# Substitutions in a nanobody against an HTH arsR-type domain-containing protein

The starting design was a nanobody (VHH) modelled against an HTH arsR-type domain-containing protein, with all three of its complementarity-determining regions (CDRs) at the interface.

Target sequence, possibly one domain of the protein: MSKQELPLVDAGQACCAPLVCAPLTEAEAGELAPLFKAIGDPVRLRLLSLIACHEGGEACVCDLTDAFELTPPTISHHLKVLKQAGLIDSQRRGTWVYYWLNPGVLERLSAVLGPRALVSA

Starting nanobody: EVQLVESGGGVVQPGGSLRLSCAASGFTFSDYSMYWYRQAAGIERELIARITRKGSTLYVDSVKGRFTISRDNSENTMYLQMNSLRAEDTGLYYCAKMHVPEETDDIILIWGQGTLVTVSS

Computed backbone of the complex, before any changes:
């Protein structure tokens, strides 16, 4: 063991990010992995983006289905995956169901992957 | 009770034309995007055309340029003009609308009974 290996641990100032400085536990990885699996699909990424960008932060399922060339039951499946993972929530308002992003969930994901400035904020 | 009633099917020679109608009742027709599906023998129903609440249209490649979807909200009726018909267009033609049951957030389709189109030489 050389005397200078401790200074190489100083490069571990990049380690102060959650992934680098404090490795995830098995339990933390188990809680986060389903979130990443749920967003790891082009349709579900577009759905999240559409919901997040919709005026007022809430989107009618009718507008979500109209944005795609996919069938309504297929869009319904993707919304269910996002909701079961905790990324979105919904409420029936008359004829239609409205969707919104759960607060803070995207911040949790970016904190795991983001640069040190995003993590330290 | 929602009802969708297709009509206008029949027997036609290749290259011929038919105009299908879907008469709707039991819901506010203008609030819904409407869909045409077809089912050939031994095959699952396939989407062929959609018209949104605002009149935007979508067609699958196999019918583009030959089929035209339209709607008349004052008559609660959707249409499918089918030109240049081919043998592979033979099948049952269904109209459909989106429905969100009160018991679930799942999106399902409500179907008509279908109208038979036979293209034969």
């Amino acid at each position: 063991m050389s005397k200078q290996e401790l200074p190489l641990v100083d490069a571990g100032q990049a380690c102060c990010a959650p992934l680098v400085c404090a490795p995830l536990t098995e339990a933390e990885a188990g809680e986060l992995a389903p979130l990443f699996k749920a967003i790891g699909d082009p349709v579900r990424l577009r759905l999240l983006s559409l919901i997040a960008c919709h005026e007022g932060g809430e989107a009618c399922v009718c507008d979500l289905t109209d944005a795609f060339e996919l069938t309504p039951p297929t869009i319904s499946h993707h919304l269910k995956v996002l909701k079961q993972a905790g990324l979105i929530d919904s409420q029936r308002r008359g004829t239609w169901v409205y969707y919104w992003l759960n607060p803070g969930v995207l911040e949790r994901l970016s904190a795991v992957l983001g640069p040190r400035a995003l993590v330290s904020a | 009770e929602v009802q969708l009633v297709e009509s206008g099917g029949g027997v036609v020679q290749p290259g011929g034309s038919l105009r299908l109608s879907c008469a709707a009742s039991g819901f506010t027709f203008s609030d819904y995007s409407m869909y045409w599906y077809r089912q050939a023998a031994g095959i699952e129903r396939e989407l062929i055309a959609r018209i949104t609440r605002k009149g935007s249209t979508l067609y699958v490649d196999s019918v583009k340029g030959r089929f035209t979807i339209s709607r008349d909200n004052s008559e609660n009726t959707m249409y499918l003009q089918m030109n240049s018909l081919r043998a592979e267009d033979t099948g049952l033609y269904y109209c459909a609308k989106m429905h969100v049951p009160e018991e679930t957030d799942d999106i399902i389709l409500i179907w008509g009974q279908g109208t038979l189109v036979t293209v034969s030489s």

Residues are numbered sequentially along each chain, not by an antibody scheme. All structures and binding outcomes here were computed predictions, not laboratory measurements.

CDR1 and CDR2 faced an acidic stretch of the target, where binder S33 hydrogen-bonded to D66 and binder R53 formed salt bridges with D63 and D66. In CDR3, M98, V100, I107 and L109 covered a surface that included target V61, P72, P73 and W96. The backbone of this loop hydrogen-bonded to target R92, while binder D105 and D106 paired with target K83 and K80, respectively.

Each candidate was made from the best design so far, called the baseline, and compared with it.

## 1. D106E

Lengthening this CDR3 acid with D106E was predicted to be neutral. Aspartate and glutamate both formed a salt bridge with target K80, whose flexible side chain could presumably accommodate either length. The baseline kept D106.

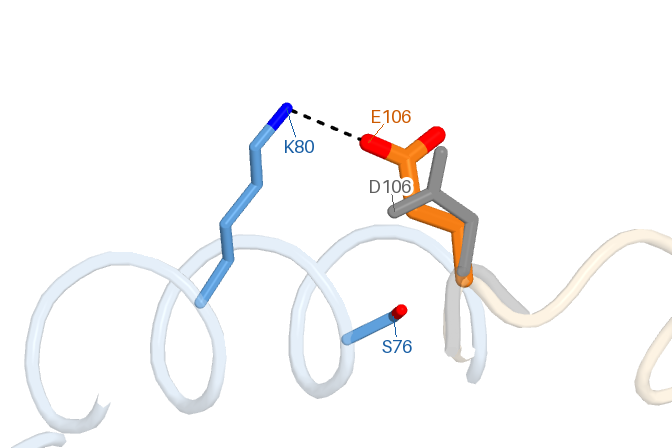
D106E near target S76 and K80, with the old side chain in gray, the new one in orange and target residues in blue. In every panel, a dashed line is a polar contact in that particular model; the description keeps to bonds found in a majority of the models.

## 2. D105E

The same substitution next door, D105E, was predicted to be beneficial. Glutamate preserved the salt bridge with target K83 and the hydrogen bond to S90, and also packed against V97. Its extra methylene probably let it reach a nonpolar surface without giving up its polar partners. This candidate became the baseline.

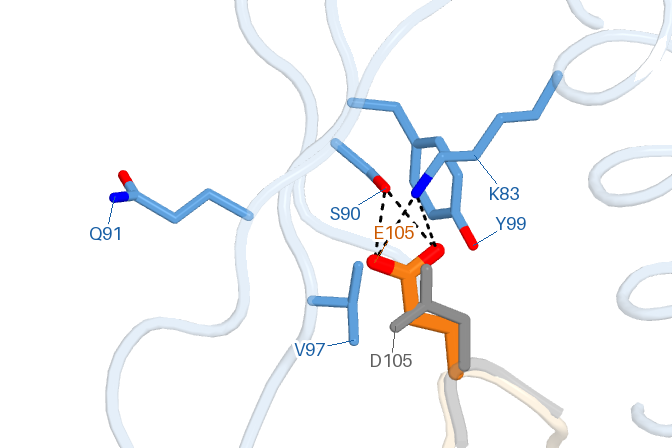
D105E among target K83, S90, Q91, V97 and Y99.

## 3. I107L

The prediction for I107L in CDR3 was neutral. Isoleucine had rested against target V61, P72 and S76. Leucine kept the P72 packing and the backbone hydrogen bond to S76, which apparently sufficed for a hydrophobic side chain of the same size. I107 stayed.

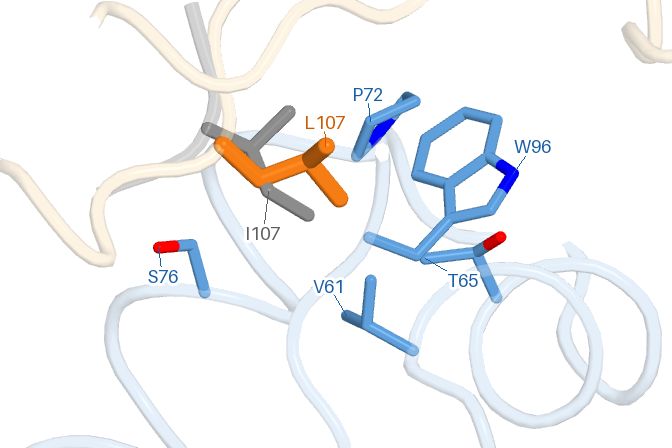
I107L with target V61, T65, P72, S76 and W96.

## 4. M98Y

M98Y, also in CDR3, was predicted to be deleterious and was not kept. Tyrosine retained methionine's contacts with target P72 and W96 but exchanged T65 for C62, and binder V100 lost its contact with W96. A rigid ring may have fitted this space less well than a flexible thioether chain.

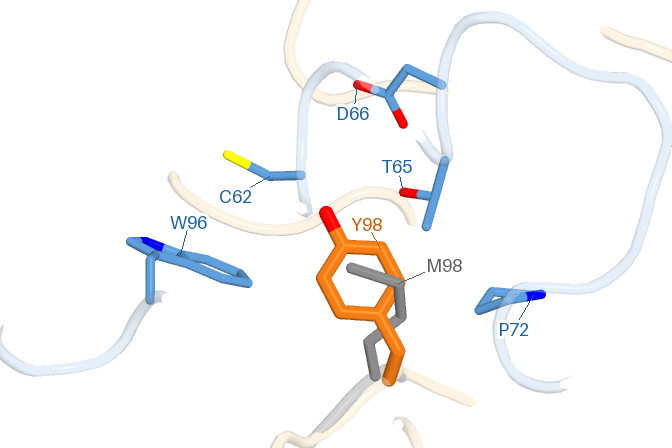
M98Y beside target C62, T65, P72 and W96.

## 5. L58Q

In CDR2, L58Q was predicted to be tolerated, with no advantage. Glutamine lay against target E69 as leucine had, and added a hydrogen bond to it. Such a bond can bring little net gain because both partners give up bonds to water. The baseline was unchanged.

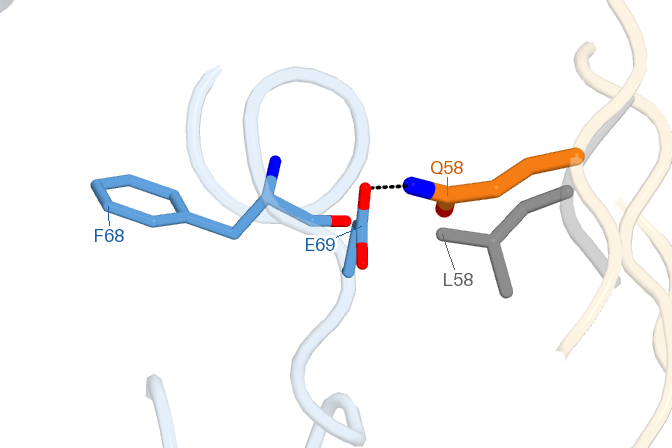
L58Q next to target F68 and E69.

## 6. I107Q

Introducing an amide with I107Q was predicted to be damaging. Glutamine kept isoleucine's contacts and added hydrogen bonds to target T65, S76 and the backbone of P72, while binder L109 lost touch with target P73. The new bonds may not have repaid the cost of burying a polar group and disturbing a neighbour, and I107 was retained.

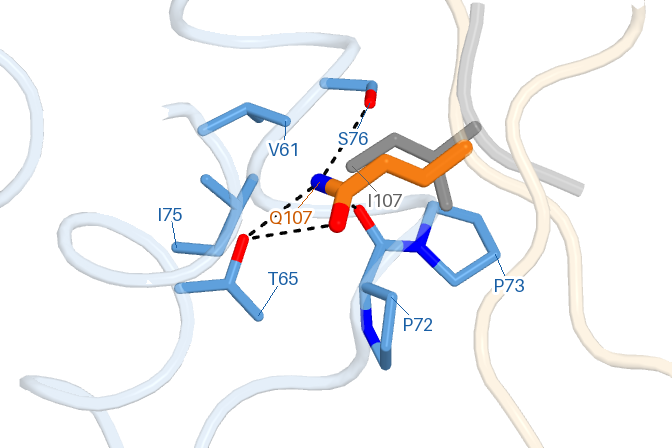
I107Q with target V61, T65, P72, P73 and S76.

## 7. P101R

P101R in CDR3 was predicted to be neutral and was not carried forward. Proline and arginine each hydrogen-bonded to target R92 through the binder's backbone, which probably explains why such different side chains performed alike.

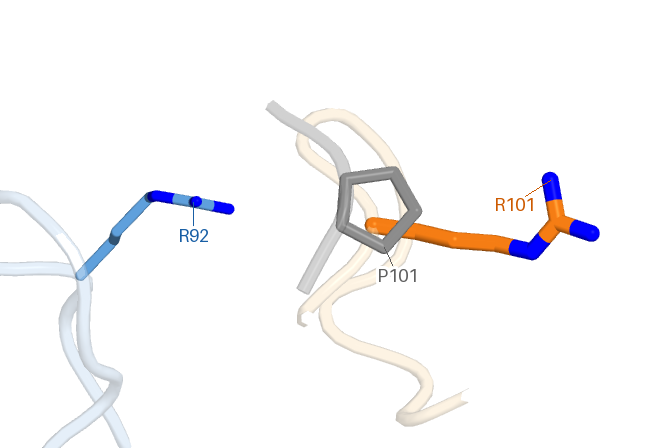
P101R alongside target R92.

## 8. L58K

Adding a positive charge through L58K was predicted to be tolerated, without benefit. Lysine preserved the packing against target E69 and formed a salt bridge with it. Leucine, glutamine and lysine had now fared alike, suggesting that polar pairing with this loop residue was worth little. L58 remained.

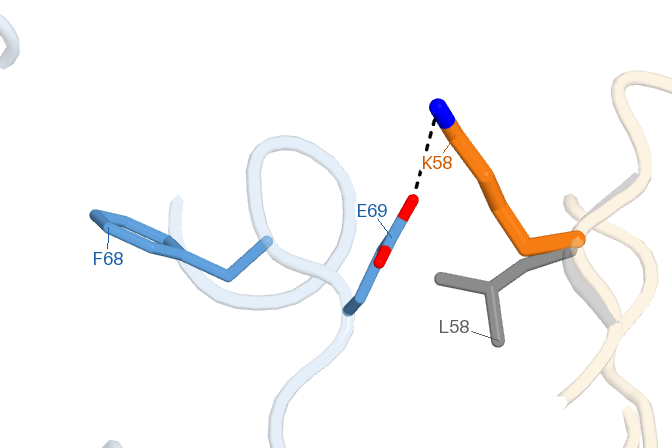
L58K next to target F68 and E69.

## 9. S33R

The CDR1 substitution S33R was predicted to be severely deleterious. Serine's hydrogen bond to target D66 gave way to a salt bridge and packing against C62 and D66, but binder R53 lost its own contact with C62. A second arginine may have crowded and repelled the one already serving this acidic patch. The baseline kept serine.

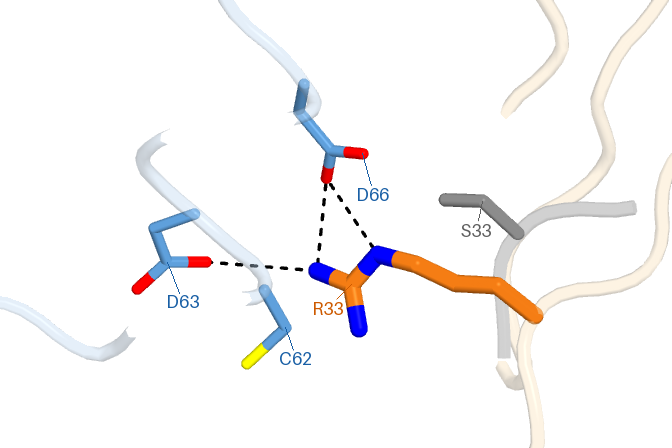
S33R facing target C62, D63 and D66.

## 10. V100Y

For V100Y in CDR3, the predicted effect was damaging. Tyrosine kept the backbone hydrogen bond to target R92, but traded valine's packing against R92 and W96 for contact with V97 and a hydrogen bond to Y99. Binder E102 and E105 gained packing against target R92 and K83, respectively, yet E105 lost its hold on S90 and V97. The bulky ring seems to have rearranged the loop at a net cost, and the candidate was dropped.

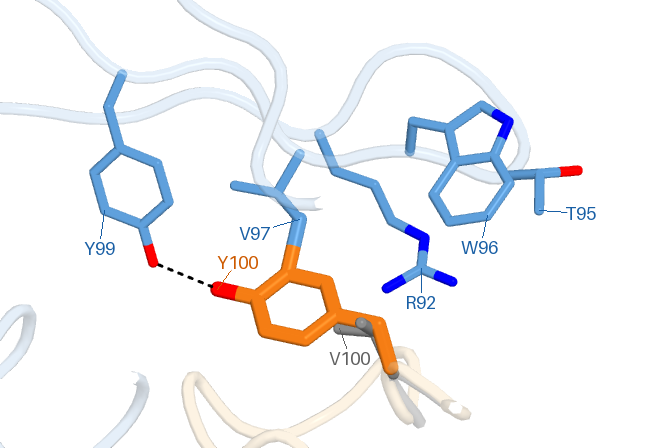
V100Y among target R92, T95, W96, V97 and Y99.

## 11. L109D

L109D, near the end of CDR3, was predicted to be highly damaging. Leucine had covered target P72 and P73. The variant could not be placed reliably on the target, so its contacts were unknown. Proline rings offer no partner for a carboxylate, making the loss of hydrophobic packing a plausible cause. L109 stayed.

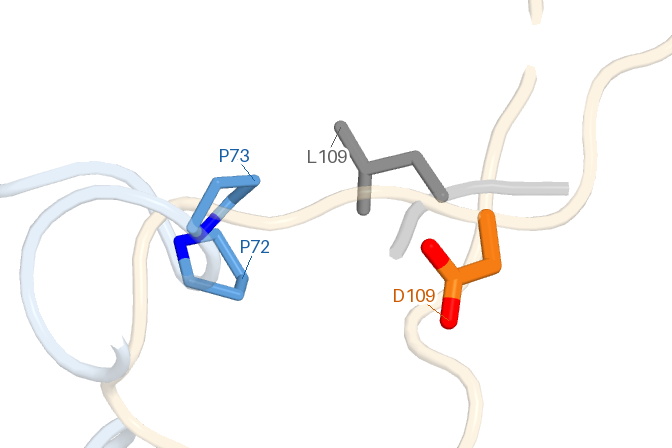
L109D, overlaid on the earlier design's pose, with target P72 and P73.

## 12. V100I

Enlarging valine by one carbon, V100I, was predicted to be advantageous. Isoleucine maintained the backbone hydrogen bond and packing with target R92, and contacted V97 in place of W96, although binder I107 no longer touched target V61. Tyrosine had also reached V97, so that contact alone was an unlikely explanation. More probably, isoleucine helped by reaching it while still lying against R92 and leaving binder E105 undisturbed. The baseline now carried D105E/V100I.

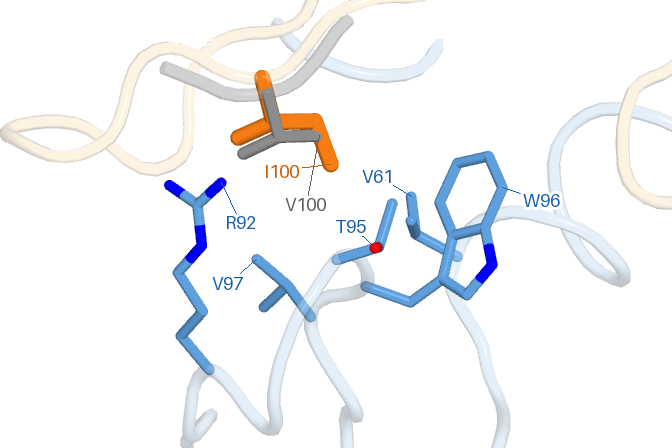
V100I among target V61, R92, T95, W96 and V97.

## 13. I107Y

The aromatic substitution I107Y was predicted to be strongly deleterious. Tyrosine kept the contacts with target P72 and S76, added packing against V61 and Y99, and hydrogen-bonded to Y99. Binder E105 also gained a backbone hydrogen bond to target S76. These gains did not explain the result, though fitting in so large a ring may have strained the interface. Isoleucine was retained.

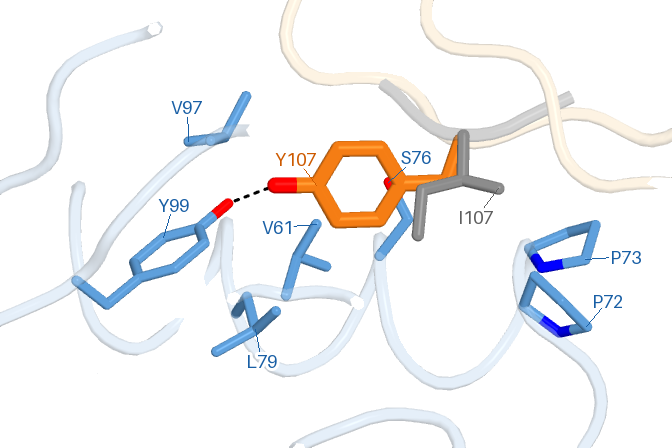
I107Y with target V61, P72, S76, L79 and Y99.

## 14. M98Y

Repeated on the baseline containing I100, M98Y was predicted to be deleterious. Tyrosine again exchanged target T65 for C62 while keeping P72 and W96, and this time binder I107 gained contact with target P73. A setback in both backgrounds pointed to the fit of the tyrosine itself, more than to the neighbouring contact lost earlier. M98 stayed.

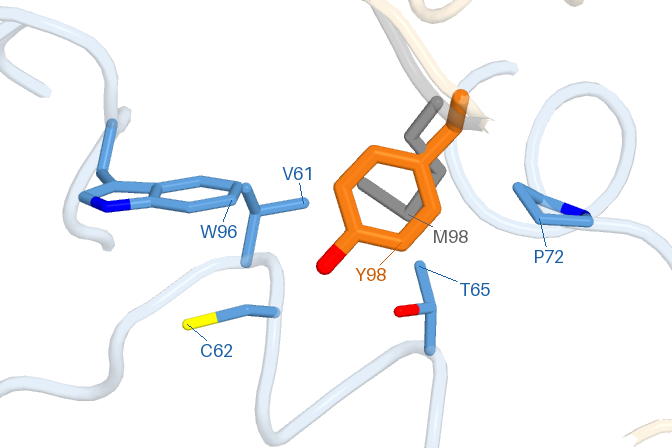
M98Y beside target V61, C62, T65, P72 and W96.

## 15. E102R

Reversing a CDR3 charge with E102R was predicted to be neutral. Glutamate had made a backbone hydrogen bond to target R92, whereas arginine only grazed that residue. Neither that bond nor the negative charge appeared essential, and the baseline stood.

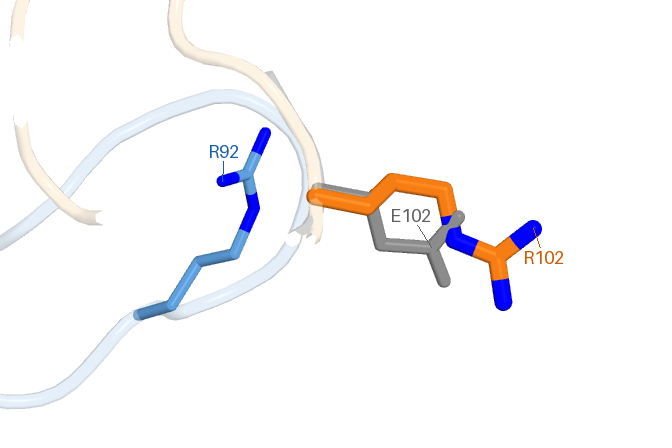
E102R alongside target R92.

## The final design and what the target wants

The best design carried D105E/V100I. It was predicted to bind better than the starting nanobody, and its interface was modelled with confidence.

Final nanobody: EVQLVESGGGVVQPGGSLRLSCAASGFTFSDYSMYWYRQAAGIERELIARITRKGSTLYVDSVKGRFTISRDNSENTMYLQMNSLRAEDTGLYYCAKMHIPEETEDIILIWGQGTLVTVSS

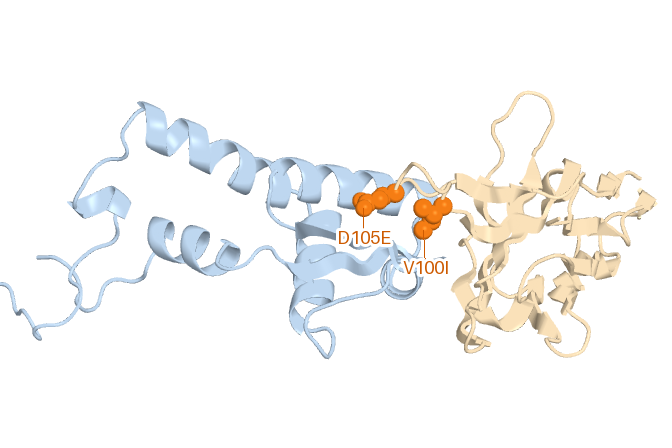
The final complex, with the target in pale blue, the binder in pale orange and the side chains changed by D105E/V100I as orange spheres.

The predictions favored a hydrophobic, non-aromatic centre in CDR3: methionine at 98 against target T65, P72 and W96, isoleucine at 100 against R92 and V97, isoleucine or leucine at 107 against P72, and leucine at 109 over P72 and P73.

Around this centre, they favored glutamate at binder position 105, reaching target K83, S90 and V97, and accepted either acid at 106 opposite K80. At the target's acidic patch, a small serine at binder position 33 was preferred to arginine beside R53. Binder positions 58, 101 and 102 tolerated the substitutions tried but gained nothing from them.

The changes to avoid, by these predictions, were tyrosine at 98, 100 or 107, glutamine at 107, aspartate at 109 and arginine at 33. Several of these added hydrogen bonds or a salt bridge and still fared worse. The predicted gains came from one-carbon extensions that preserved a side chain's chemistry and brought it against target V97.